Interviewer: The target is a bacterial TnsA endonuclease C-terminal domain-containing protein: MTELEIPKTLTRNISYIHDYYDIQQYDAFQNINSQTIEDLALELLKRVIDKDRSIREITSLFDKEVHLPFGSGMTLFYHLLAQNIIQIDMLKPLNVEETMVIQTL

The starting binder is a nanobody: QVQLVESGGGLVQAGGSLRLSCAASGSTGPIWRMGWYRQAPGKQRELVAAILLSGDIEYADSVKGRFTLSRDNAKNTVYLQMNSLKPEDTAVYYCNVITRDEYWGQGTQVTVSS

Predicted structure:
């Protein structure tokens, strides 16, 4: 950082993703066993790394498949990011409506 | 309201085979994970094999190559083919089905005599 300025996009992305560390604070997951939540997150991971579709499309199809409320799969996606299981370019705005470059550790 | 029907346990000589089955019925909705755990006396319950939502199958290292999990999707039934059985496979085997809720079978005793 040559001018001591941190890019606003990076700071915004970090702050946003951090809220998904505690996934059971979200209503859809309050009454689901934590190990089951992590199993679901890993099943979503398998779909996310198959890069034919946007994150929005993948998570919406996932919600229908597992009969969870709309938005649950998106919450799990951000949970995977918060856990550093998947990585994206944090210097760009999060755009879930398009195909994203996603890396796994 | 899910009902699990387990069958196939029993007593067998070492080197023998058994086939366990577990049928899930009722209003299951989508099944997120289905398979078998086992618990030997004085030990913790451990995974034996499970089929995941993706269709991938996980096996415990101790059973790989000897046990085969399969599913009949039309019947919501999983089968565990257990070959080359060893005395250390002796345990109560539990069917486990995970939907939004978690269900366990009553357990089926498998005893492998030396």
């Amino acid at each position: 950082m040559t001018e001591l300025e941190i890019p606003k996009t990076l700071t915004r992305n970090i702050s946003y993703i951090h809220d998904y560390y505690d996934i059971q604070q979200y209503d859809a997951f309050q009454n689901i066993n934590s190990q089951t939540i992590e199993d679901l997150a890993l099943e979503l991971l398998k779909r996310v790394i198959d890069k034919d579709r946007s994150i929005r499309e993948i998570t919406s199809l996932f919600d229908k498949e597992v009969h969870l409320p709309f938005g649950s799969g998106m919450t799990l996606f951000y949970h995977l990011l918060a856990q550093n299981i998947i990585q994206i370019d944090m210097l760009k705005p999060l755009n879930v409506e398009e195909t994203m470059v996603i890396q796994t550790l | 309201q899910v009902q699990l029907v387990e069958s196939g346990g029993g007593l067998v000589q070492a080197g023998g085979s058994l086939r366990l089955s577990c049928a899930a019925s009722g209003s299951t909705g989508p099944i997120w994970r289905m398979g078998w755990y086992r618990q030997a006396p004085g030990k913790q319950r451990e995974l034996v094999a499970a089929i995941l939502l993706s269709g991938d199958i996980e096996y415990a290292d101790s059973v790989k190559g000897r046990f085969t999990l399969s599913r009949d999707n039309a019947k919501n039934t999983v089968y565990l083919q257990m070959n080359s059985l060893k005395p250390e496979d002796t345990a109560v085997y539990y069917c486990n089905v995970i939907t939004r809720d978690e269900y366990w079978g009553q357990g089926t005793q498998v005893t492998v005599s030396s």

Where do they meet?

Designer: On a helical face of the target and its flanking loops. Numbering each chain sequentially, the target offers acidic Glu38, Asp39, Glu43 and Glu65, polar Asn31, Asn33, Gln35 and Thr36, and a largely nonpolar patch of Ile32, Leu40, Val66, His67 and Leu68. The binder's CDR1 loop covers that patch with Pro30 and Trp32, while its Arg33 pairs with the target's Asp39. Its CDR2 lies against the target's Glu43, Lys46 and Glu65. All structures and outcomes here are computed predictions, with no binding measured.

Interviewer: Each step mutates the parent sequence, the best binder so far. What comes of alanine in place of Leu53, lysine in place of Glu58, glutamine in place of Ile98 and asparagine in place of Asp101?

Designer: They are predicted to stabilize the complex greatly, and this becomes the parent sequence. The pose shifts. Leu53 lay against the target's Glu43 and Glu65, whereas the alanine meets nonpolar Val66. Lys58 gains a salt bridge to the target's Asp39. In CDR3, Gln98 hydrogen-bonds to the target's Asn31 and Asn33, and Asn101 to Asn31, where the old residues made little contact. Shedding two acids plausibly suits this acidic face, though no mutation can be credited alone.

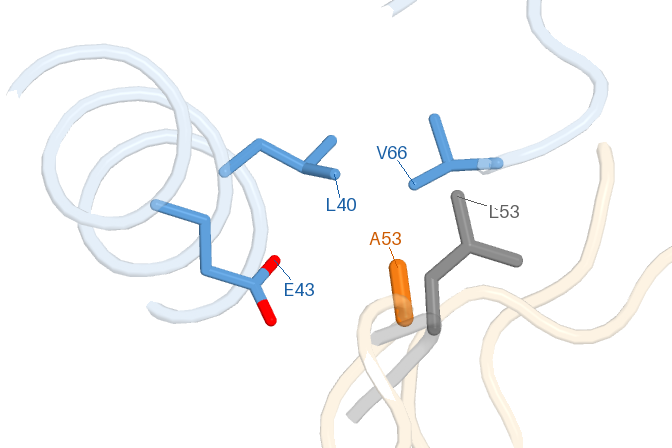
Alanine in place of Leu53 near the target's Leu40, Glu43 and Val66, with the old side chain gray, the new orange and target residues blue. Here and below, any dashes link polar atoms that lie close in one sampled model; the text follows the consensus of the predictions, so the two can differ.

Interviewer: What about threonine in place of Ser54 and phenylalanine in place of Glu102?

Designer: The pair is predicted to destabilize the complex severely, leaving no reliable pose and so no new contacts to inspect. Ser54 hydrogen-bonds to the target's Glu43, and Glu102 to its Asn33. Phenylalanine cannot make that side-chain bond, and branched threonine may crowd CDR2.

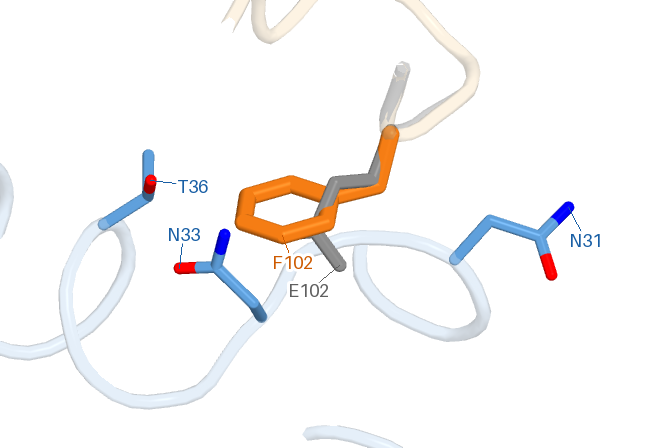
Phenylalanine in place of Glu102, overlaid on the parent's pose near the target's Asn31, Asn33 and Thr36.

Interviewer: And arginine in place of Leu52, with leucine in place of both Ser54 and Arg100?

Designer: Strong destabilization is predicted, with the binder's position uncertain. Arginine might seem suited to the target's Asp39 and Glu43, which Leu52 touches, but it may be too long. Leu54 also lacks the hydroxyl that bonds to Glu43.

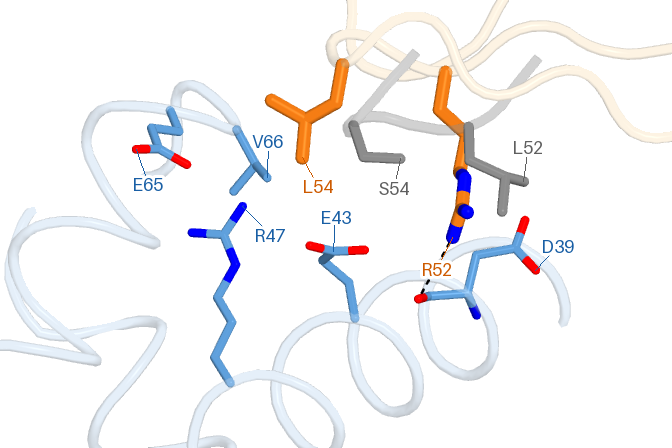
Leucine in place of Ser54 and arginine in place of Leu52, near the target's Asp39, Glu43 and Glu65.

Interviewer: Suppose we put tryptophan in place of Arg33, threonine in place of Leu52 and proline in place of Ser54.

Designer: That is predicted to destabilize the complex greatly, and no dependable pose emerges. Tryptophan cannot form Arg33's salt bridge to the target's Asp39, while proline lacks both the hydroxyl and the backbone NH that serine can offer the target's Glu43.

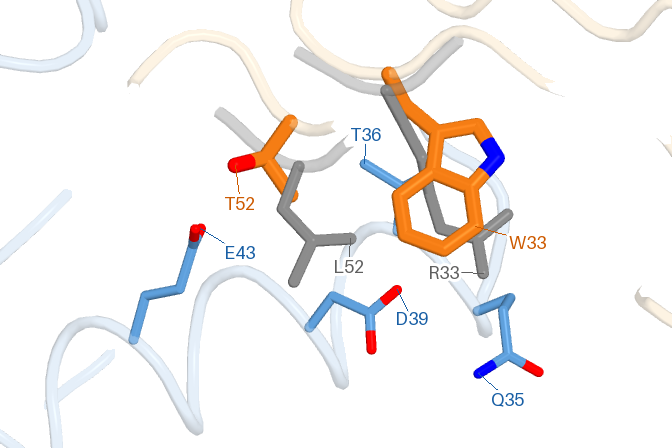
Tryptophan in place of Arg33 and threonine in place of Leu52, overlaid near the target's Thr36, Asp39 and Glu43.

Interviewer: How about tyrosine in place of Trp32, tryptophan in place of Arg33 and arginine in place of Lys58?

Designer: The prediction is heavy destabilization, without a clear pose. Trp32 hydrogen-bonds to the backbone of the target's Val66, which tyrosine may not reproduce. Position 58 stays positive, so I suspect the CDR1 mutations, especially the lost charge at 33.

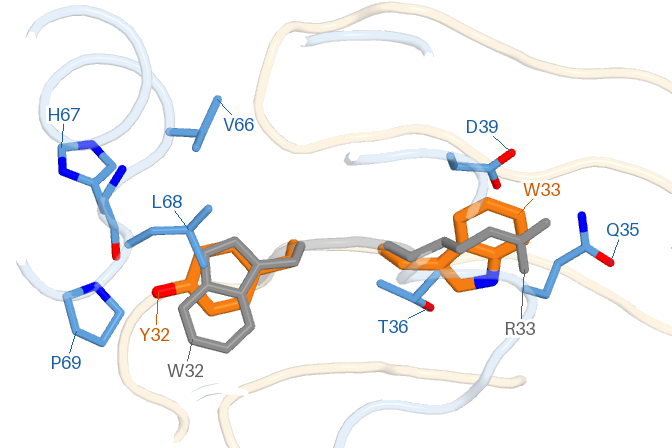
Tyrosine in place of Trp32 and tryptophan in place of Arg33, overlaid near the target's Asp39, Val66 and His67.

Interviewer: What happens with asparagine in place of Arg33 and isoleucine in place of Thr99?

Designer: These are predicted to destabilize the complex sharply, leaving the pose unresolved. Thr99 only grazes the target's Ile32, whereas Arg33 lies along the target's Gln35 and Thr36 to reach Asp39. Short, neutral asparagine is the likelier cause.

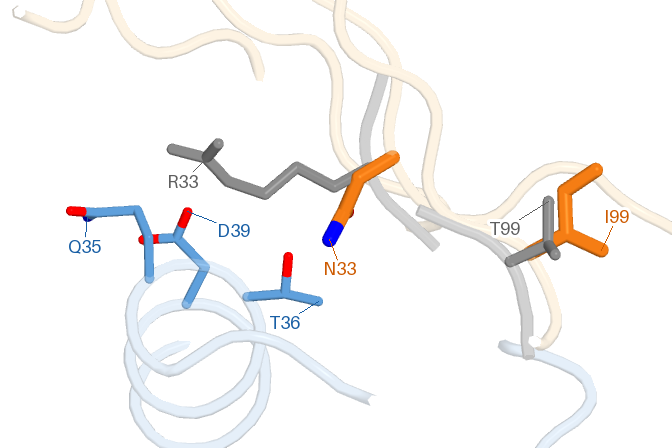
Asparagine in place of Arg33 and isoleucine in place of Thr99, overlaid with the target's Gln35, Thr36 and Asp39.

Interviewer: And asparagine in place of Pro30, with glutamine in place of Arg100?

Designer: They are predicted to destabilize the complex. Asn30 touches the target's His67 as proline does, Gln100 stays marginal, and the binder's Trp32 even gains a bond to the His67 backbone. The contacts don't explain the decline, though lost loop rigidity or positive charge might.

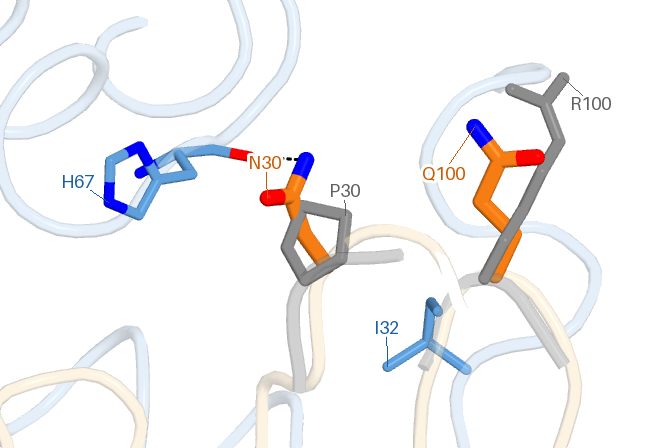
Glutamine in place of Arg100 and asparagine in place of Pro30, near the target's Ile32 and His67.

Interviewer: What does isoleucine in place of both Trp32 and Thr99 do?

Designer: It is predicted to stabilize the complex, giving a new parent sequence. The binder's Ile32 gives up tryptophan's bond to the target's Val66 but nestles against Leu40, His67 and Leu68. The binder's Ile31 backbone and Ala53 now reach that histidine too, although Ser54 loses its side-chain hold on the target's Glu43. Ile99 remains peripheral, so I infer that the smaller residue at 32 lets the loops settle closer.

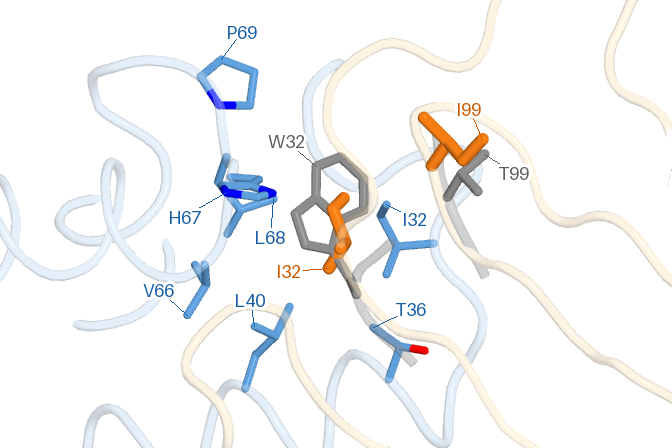
Isoleucine in place of Trp32 and Thr99, with the target's Leu40, His67 and Leu68.

Interviewer: Take methionine in place of Ile32, histidine in place of Leu52, glutamate in place of Ser54 and tyrosine in place of Asp56.

Designer: Major destabilization is predicted, with no trustworthy pose. Ser54 now shares a backbone hydrogen bond with the target's Glu65, so glutamate there would bring like charges together. Histidine may also fit poorly where Leu52 meets the target's Asp39 and Leu40.

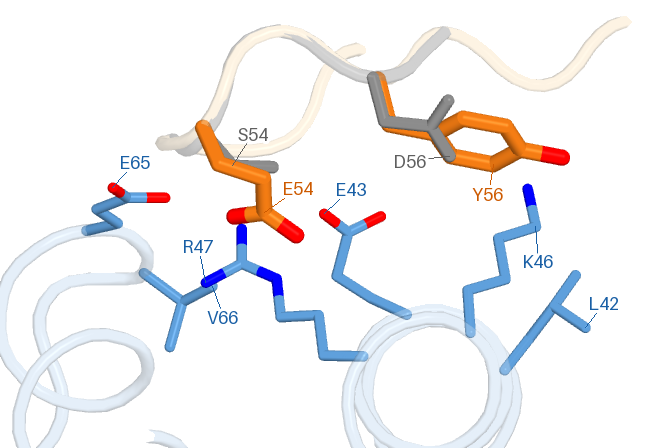
Tyrosine in place of Asp56 and glutamate in place of Ser54, overlaid near the target's Glu43, Lys46 and Glu65.

Interviewer: What of threonine in place of Asp56, arginine in place of Lys58, glutamate in place of Gln98 and threonine in place of Ile99?

Designer: The set is predicted to destabilize the complex, despite some appealing contacts. Thr56 hydrogen-bonds to the target's Glu43, where aspartate faced a like charge, and Arg58 bridges to both Glu38 and Asp39. But Glu98, while gaining a bond to the target's Thr36, loses the one to the Asn31 backbone, and the binder's Asn101 lets go of Asn31 too. Glutamate lacks glutamine's hydrogen-bond donor, which may outweigh the gains.

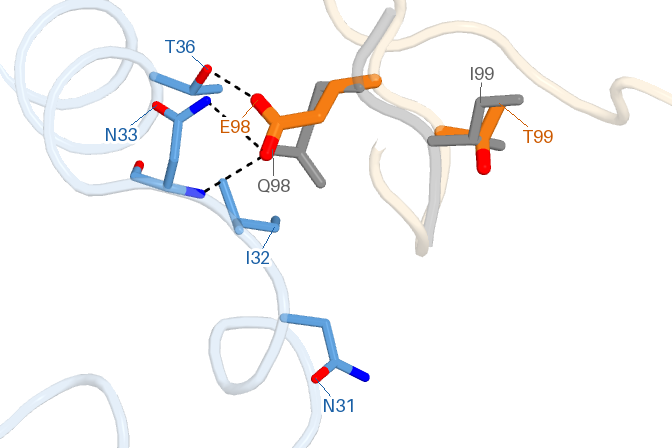
Glutamate in place of Gln98 and threonine in place of Ile99, near the target's Asn31, Asn33 and Thr36.

Interviewer: And restoring tryptophan in place of Ile32 and leucine in place of Ala53?

Designer: That is predicted to destabilize the complex substantially. The pose shifts, with Trp32 regaining its bond to the target's Val66 and Leu53 returning to Glu43 and Glu65. The binder's Ile31 loses its bond to the target's His67, and Arg33 lifts off Gln35 and Thr36. Tryptophan itself touches more residues, but the combined bulk seems to displace its neighbors.

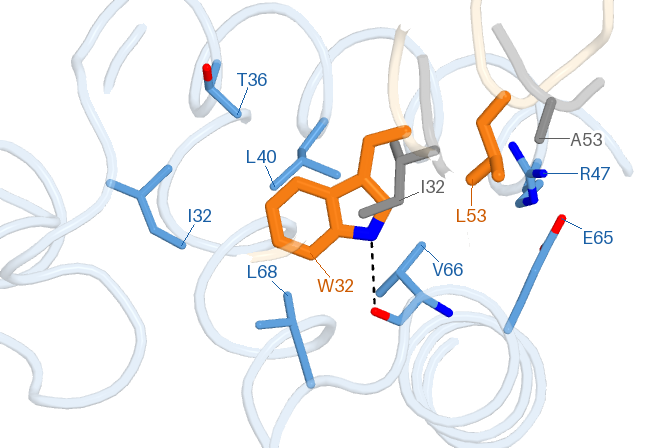
Tryptophan in place of Ile32 and leucine in place of Ala53, near the target's Leu40, Glu65 and Val66.

Interviewer: How does the binder fare with glutamate in place of Leu52 and histidine in place of Asn101?

Designer: The complex is predicted to be far less stable, its arrangement uncertain. Glutamate would put negative charge beside the target's Asp39, and histidine may not preserve Asn101's hydrogen bond to the target's Asn31.

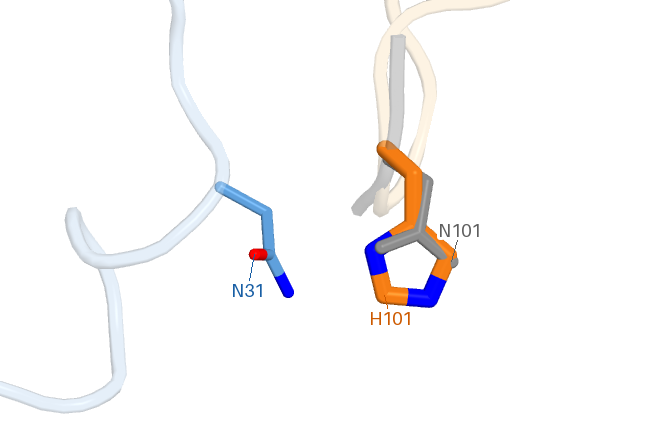
Histidine in place of Asn101, overlaid near the target's Asn31.

Interviewer: What about serine in place of Ile32, phenylalanine in place of Arg33 and isoleucine in place of Asn101?

Designer: They are predicted to destabilize the complex drastically, with no settled pose. Each removes chemistry the parent sequence uses: a nonpolar side chain against the target's Leu40 and Leu68, a charge for its Asp39 and an amide for its Asn31.

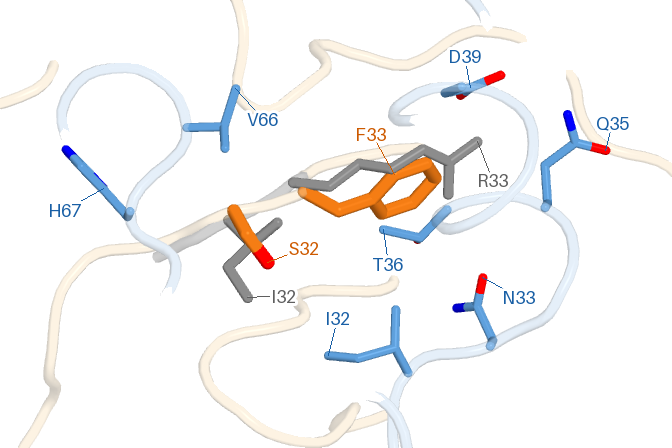
Phenylalanine in place of Arg33 and serine in place of Ile32, overlaid near the target's Asp39, Val66 and His67.

Interviewer: Consider alanine in place of Pro30, glutamate in place of Leu52 and proline in place of Ser54.

Designer: A large destabilization is predicted, and the binder cannot be placed reliably. Glu52 again risks repulsion from the target's Asp39, and proline could disrupt the backbone bond between Ser54 and the target's Glu65.

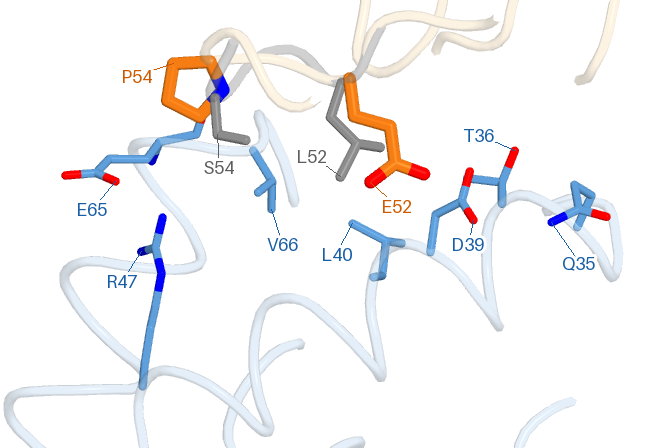
Proline in place of Ser54 and glutamate in place of Leu52, overlaid near the target's Asp39, Leu40 and Glu65.

Interviewer: And glycine in place of Pro30, with isoleucine in place of Arg33?

Designer: This is predicted to destabilize the complex strongly, leaving no credible pose. Glycine removes the ring that rests on the target's His67 and may loosen CDR1. Isoleucine can neither pair with the target's Asp39 nor hydrogen-bond to Thr36 as arginine does.

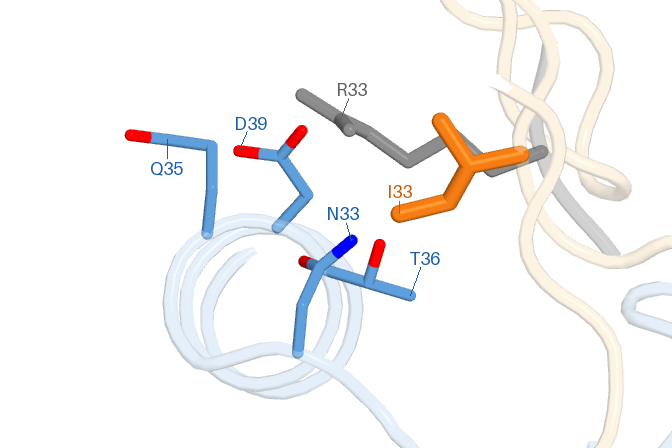
Isoleucine in place of Arg33, overlaid near the target's Gln35, Thr36 and Asp39.

Interviewer: What follows from valine in place of Pro30, proline in place of Leu52, tyrosine in place of Asp56 and asparagine in place of Lys58?

Designer: Severe destabilization is predicted, with the pose in doubt. Asparagine forfeits Lys58's salt bridge to the target's Asp39, and proline may distort CDR2 where Leu52 meets the target's Leu40. The causes cannot be separated.

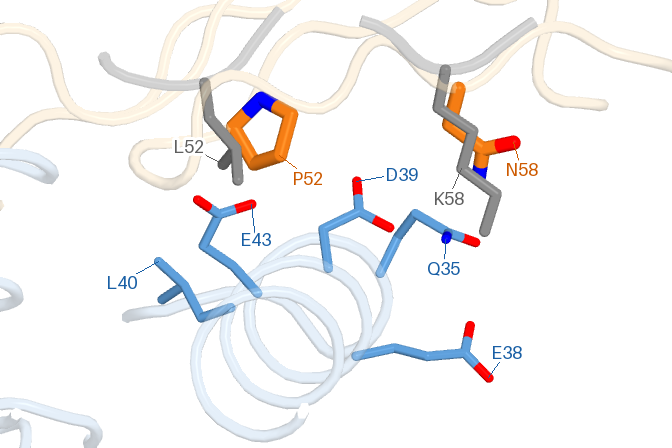
Asparagine in place of Lys58 and proline in place of Leu52, overlaid near the target's Glu38, Asp39 and Leu40.

Interviewer: Suppose we have threonine in place of Ile31, glycine in place of Ala53, and lysine in place of both Arg33 and Arg100.

Designer: Together they are predicted to destabilize the complex greatly, and no firm pose results. Lysine keeps the charge at 33 but lacks arginine's broad, flat tip, which may matter beside the target's Thr36 and Asp39. Glycine also removes the methyl that touches the target's Val66 and His67.

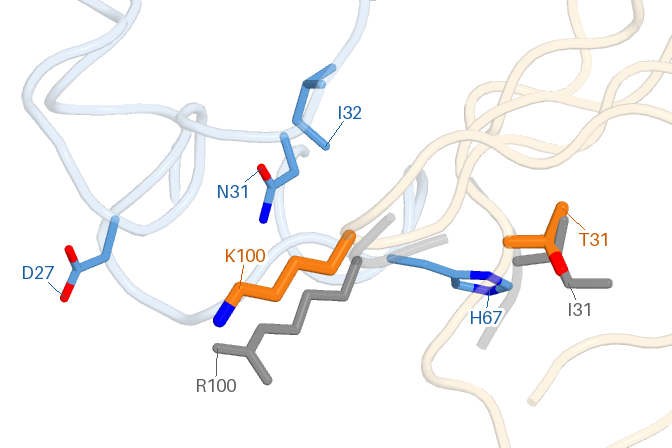
Lysine in place of Arg100 and threonine in place of Ile31, overlaid near the target's Asn31, Ile32 and His67.

Interviewer: How about isoleucine in place of Leu52, asparagine in place of Asp56 and arginine in place of Lys58?

Designer: These are predicted to stabilize the complex, and they enter the parent sequence. Ile52 rests on the target's Glu43 rather than Asp39 and Leu40, and Asn56 removes a like charge near Glu43. Arg58 pairs with the target's Glu38 as well as Asp39, and the binder's framework Tyr37 gains a hydrogen bond to the target's Gln35. Arg58 made the same bridges alongside Glu98, which suggests that the earlier setback came from the accompanying mutations.

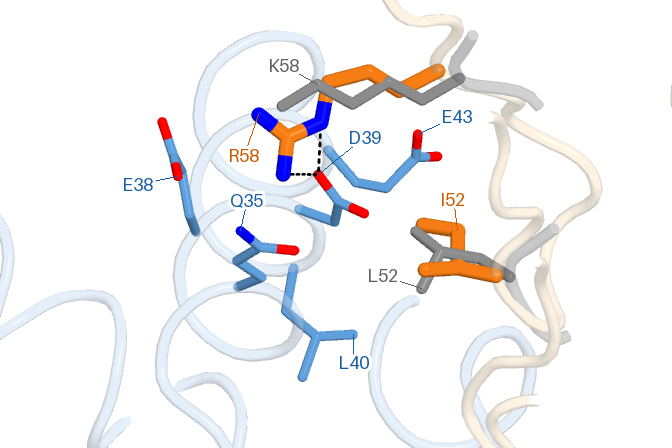
Arginine in place of Lys58 and isoleucine in place of Leu52, near the target's Glu38, Asp39 and Glu43.

Interviewer: And asparagine in place of Arg33, histidine in place of Ala53, lysine in place of Arg58 and threonine in place of Glu102?

Designer: The predicted effect is to destabilize the complex heavily, with no convincing pose. Asn33 gives up a salt bridge to the target's Asp39, and Lys58 probably loses Glu38. Histidine may crowd the target's Val66 and His67, and threonine may fall short of its Asn33.

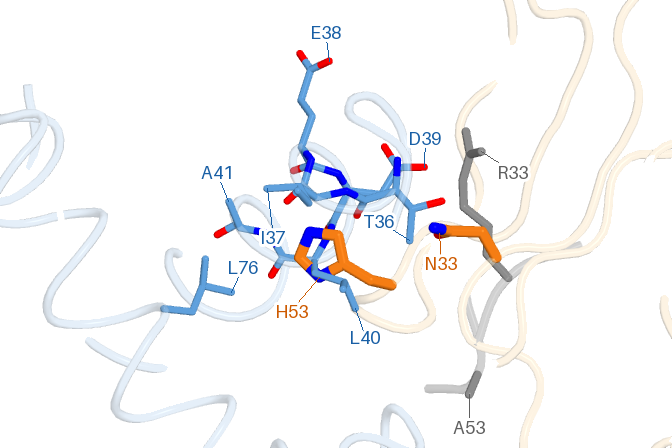
Histidine in place of Ala53 and asparagine in place of Arg33, overlaid near the target's Thr36, Asp39 and Leu40.

Interviewer: Which design comes out best overall?

Designer: The parent sequence carrying Ile32, Ile52, Ala53, Asn56, Arg58, Gln98, Ile99 and Asn101, predicted with a confident interface to form a far more stable complex than the start: QVQLVESGGGLVQAGGSLRLSCAASGSTGPIIRMGWYRQAPGKQRELVAAIIASGNIRYADSVKGRFTLSRDNAKNTVYLQMNSLKPEDTAVYYCNVQIRNEYWGQGTQVTVSS

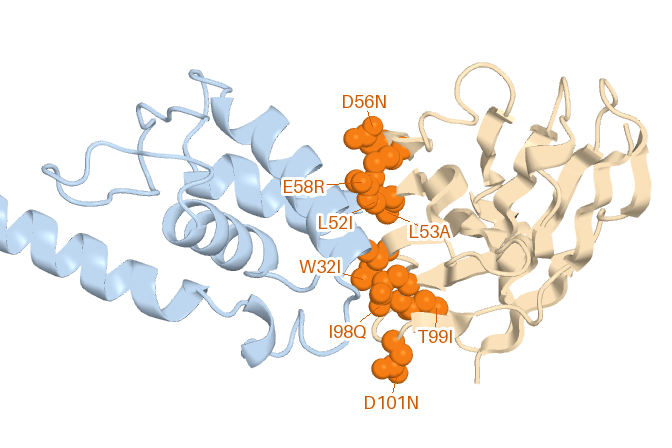
The final complex, with the target pale blue, the binder pale orange and side chains that differ from the start as orange spheres.

Interviewer: So what does this target want from a binder?

Designer: The predictions favor arginines at binder positions 33 and 58, facing the target's Asp39 and, for 58, Glu38. They favor compact nonpolar residues, Pro30, Ile32 and Ala53, around the target's Leu40, Val66, His67 and Leu68. In CDR2 they favor an aliphatic residue at 52, a small serine at 54 for the target's Glu43 and Glu65, and neutral asparagine at 56. In CDR3, the amides of Gln98 and Asn101, together with Glu102, supply hydrogen bonds to the target's Asn31 and Asn33.

Since mutations always come in groups, each preference is an inference. With that caveat, the predictions argue against replacing Arg33 or Ser54, adding acids at 52, 54 or 98, putting proline into CDR2, or placing bulky side chains at 32 and 53 together.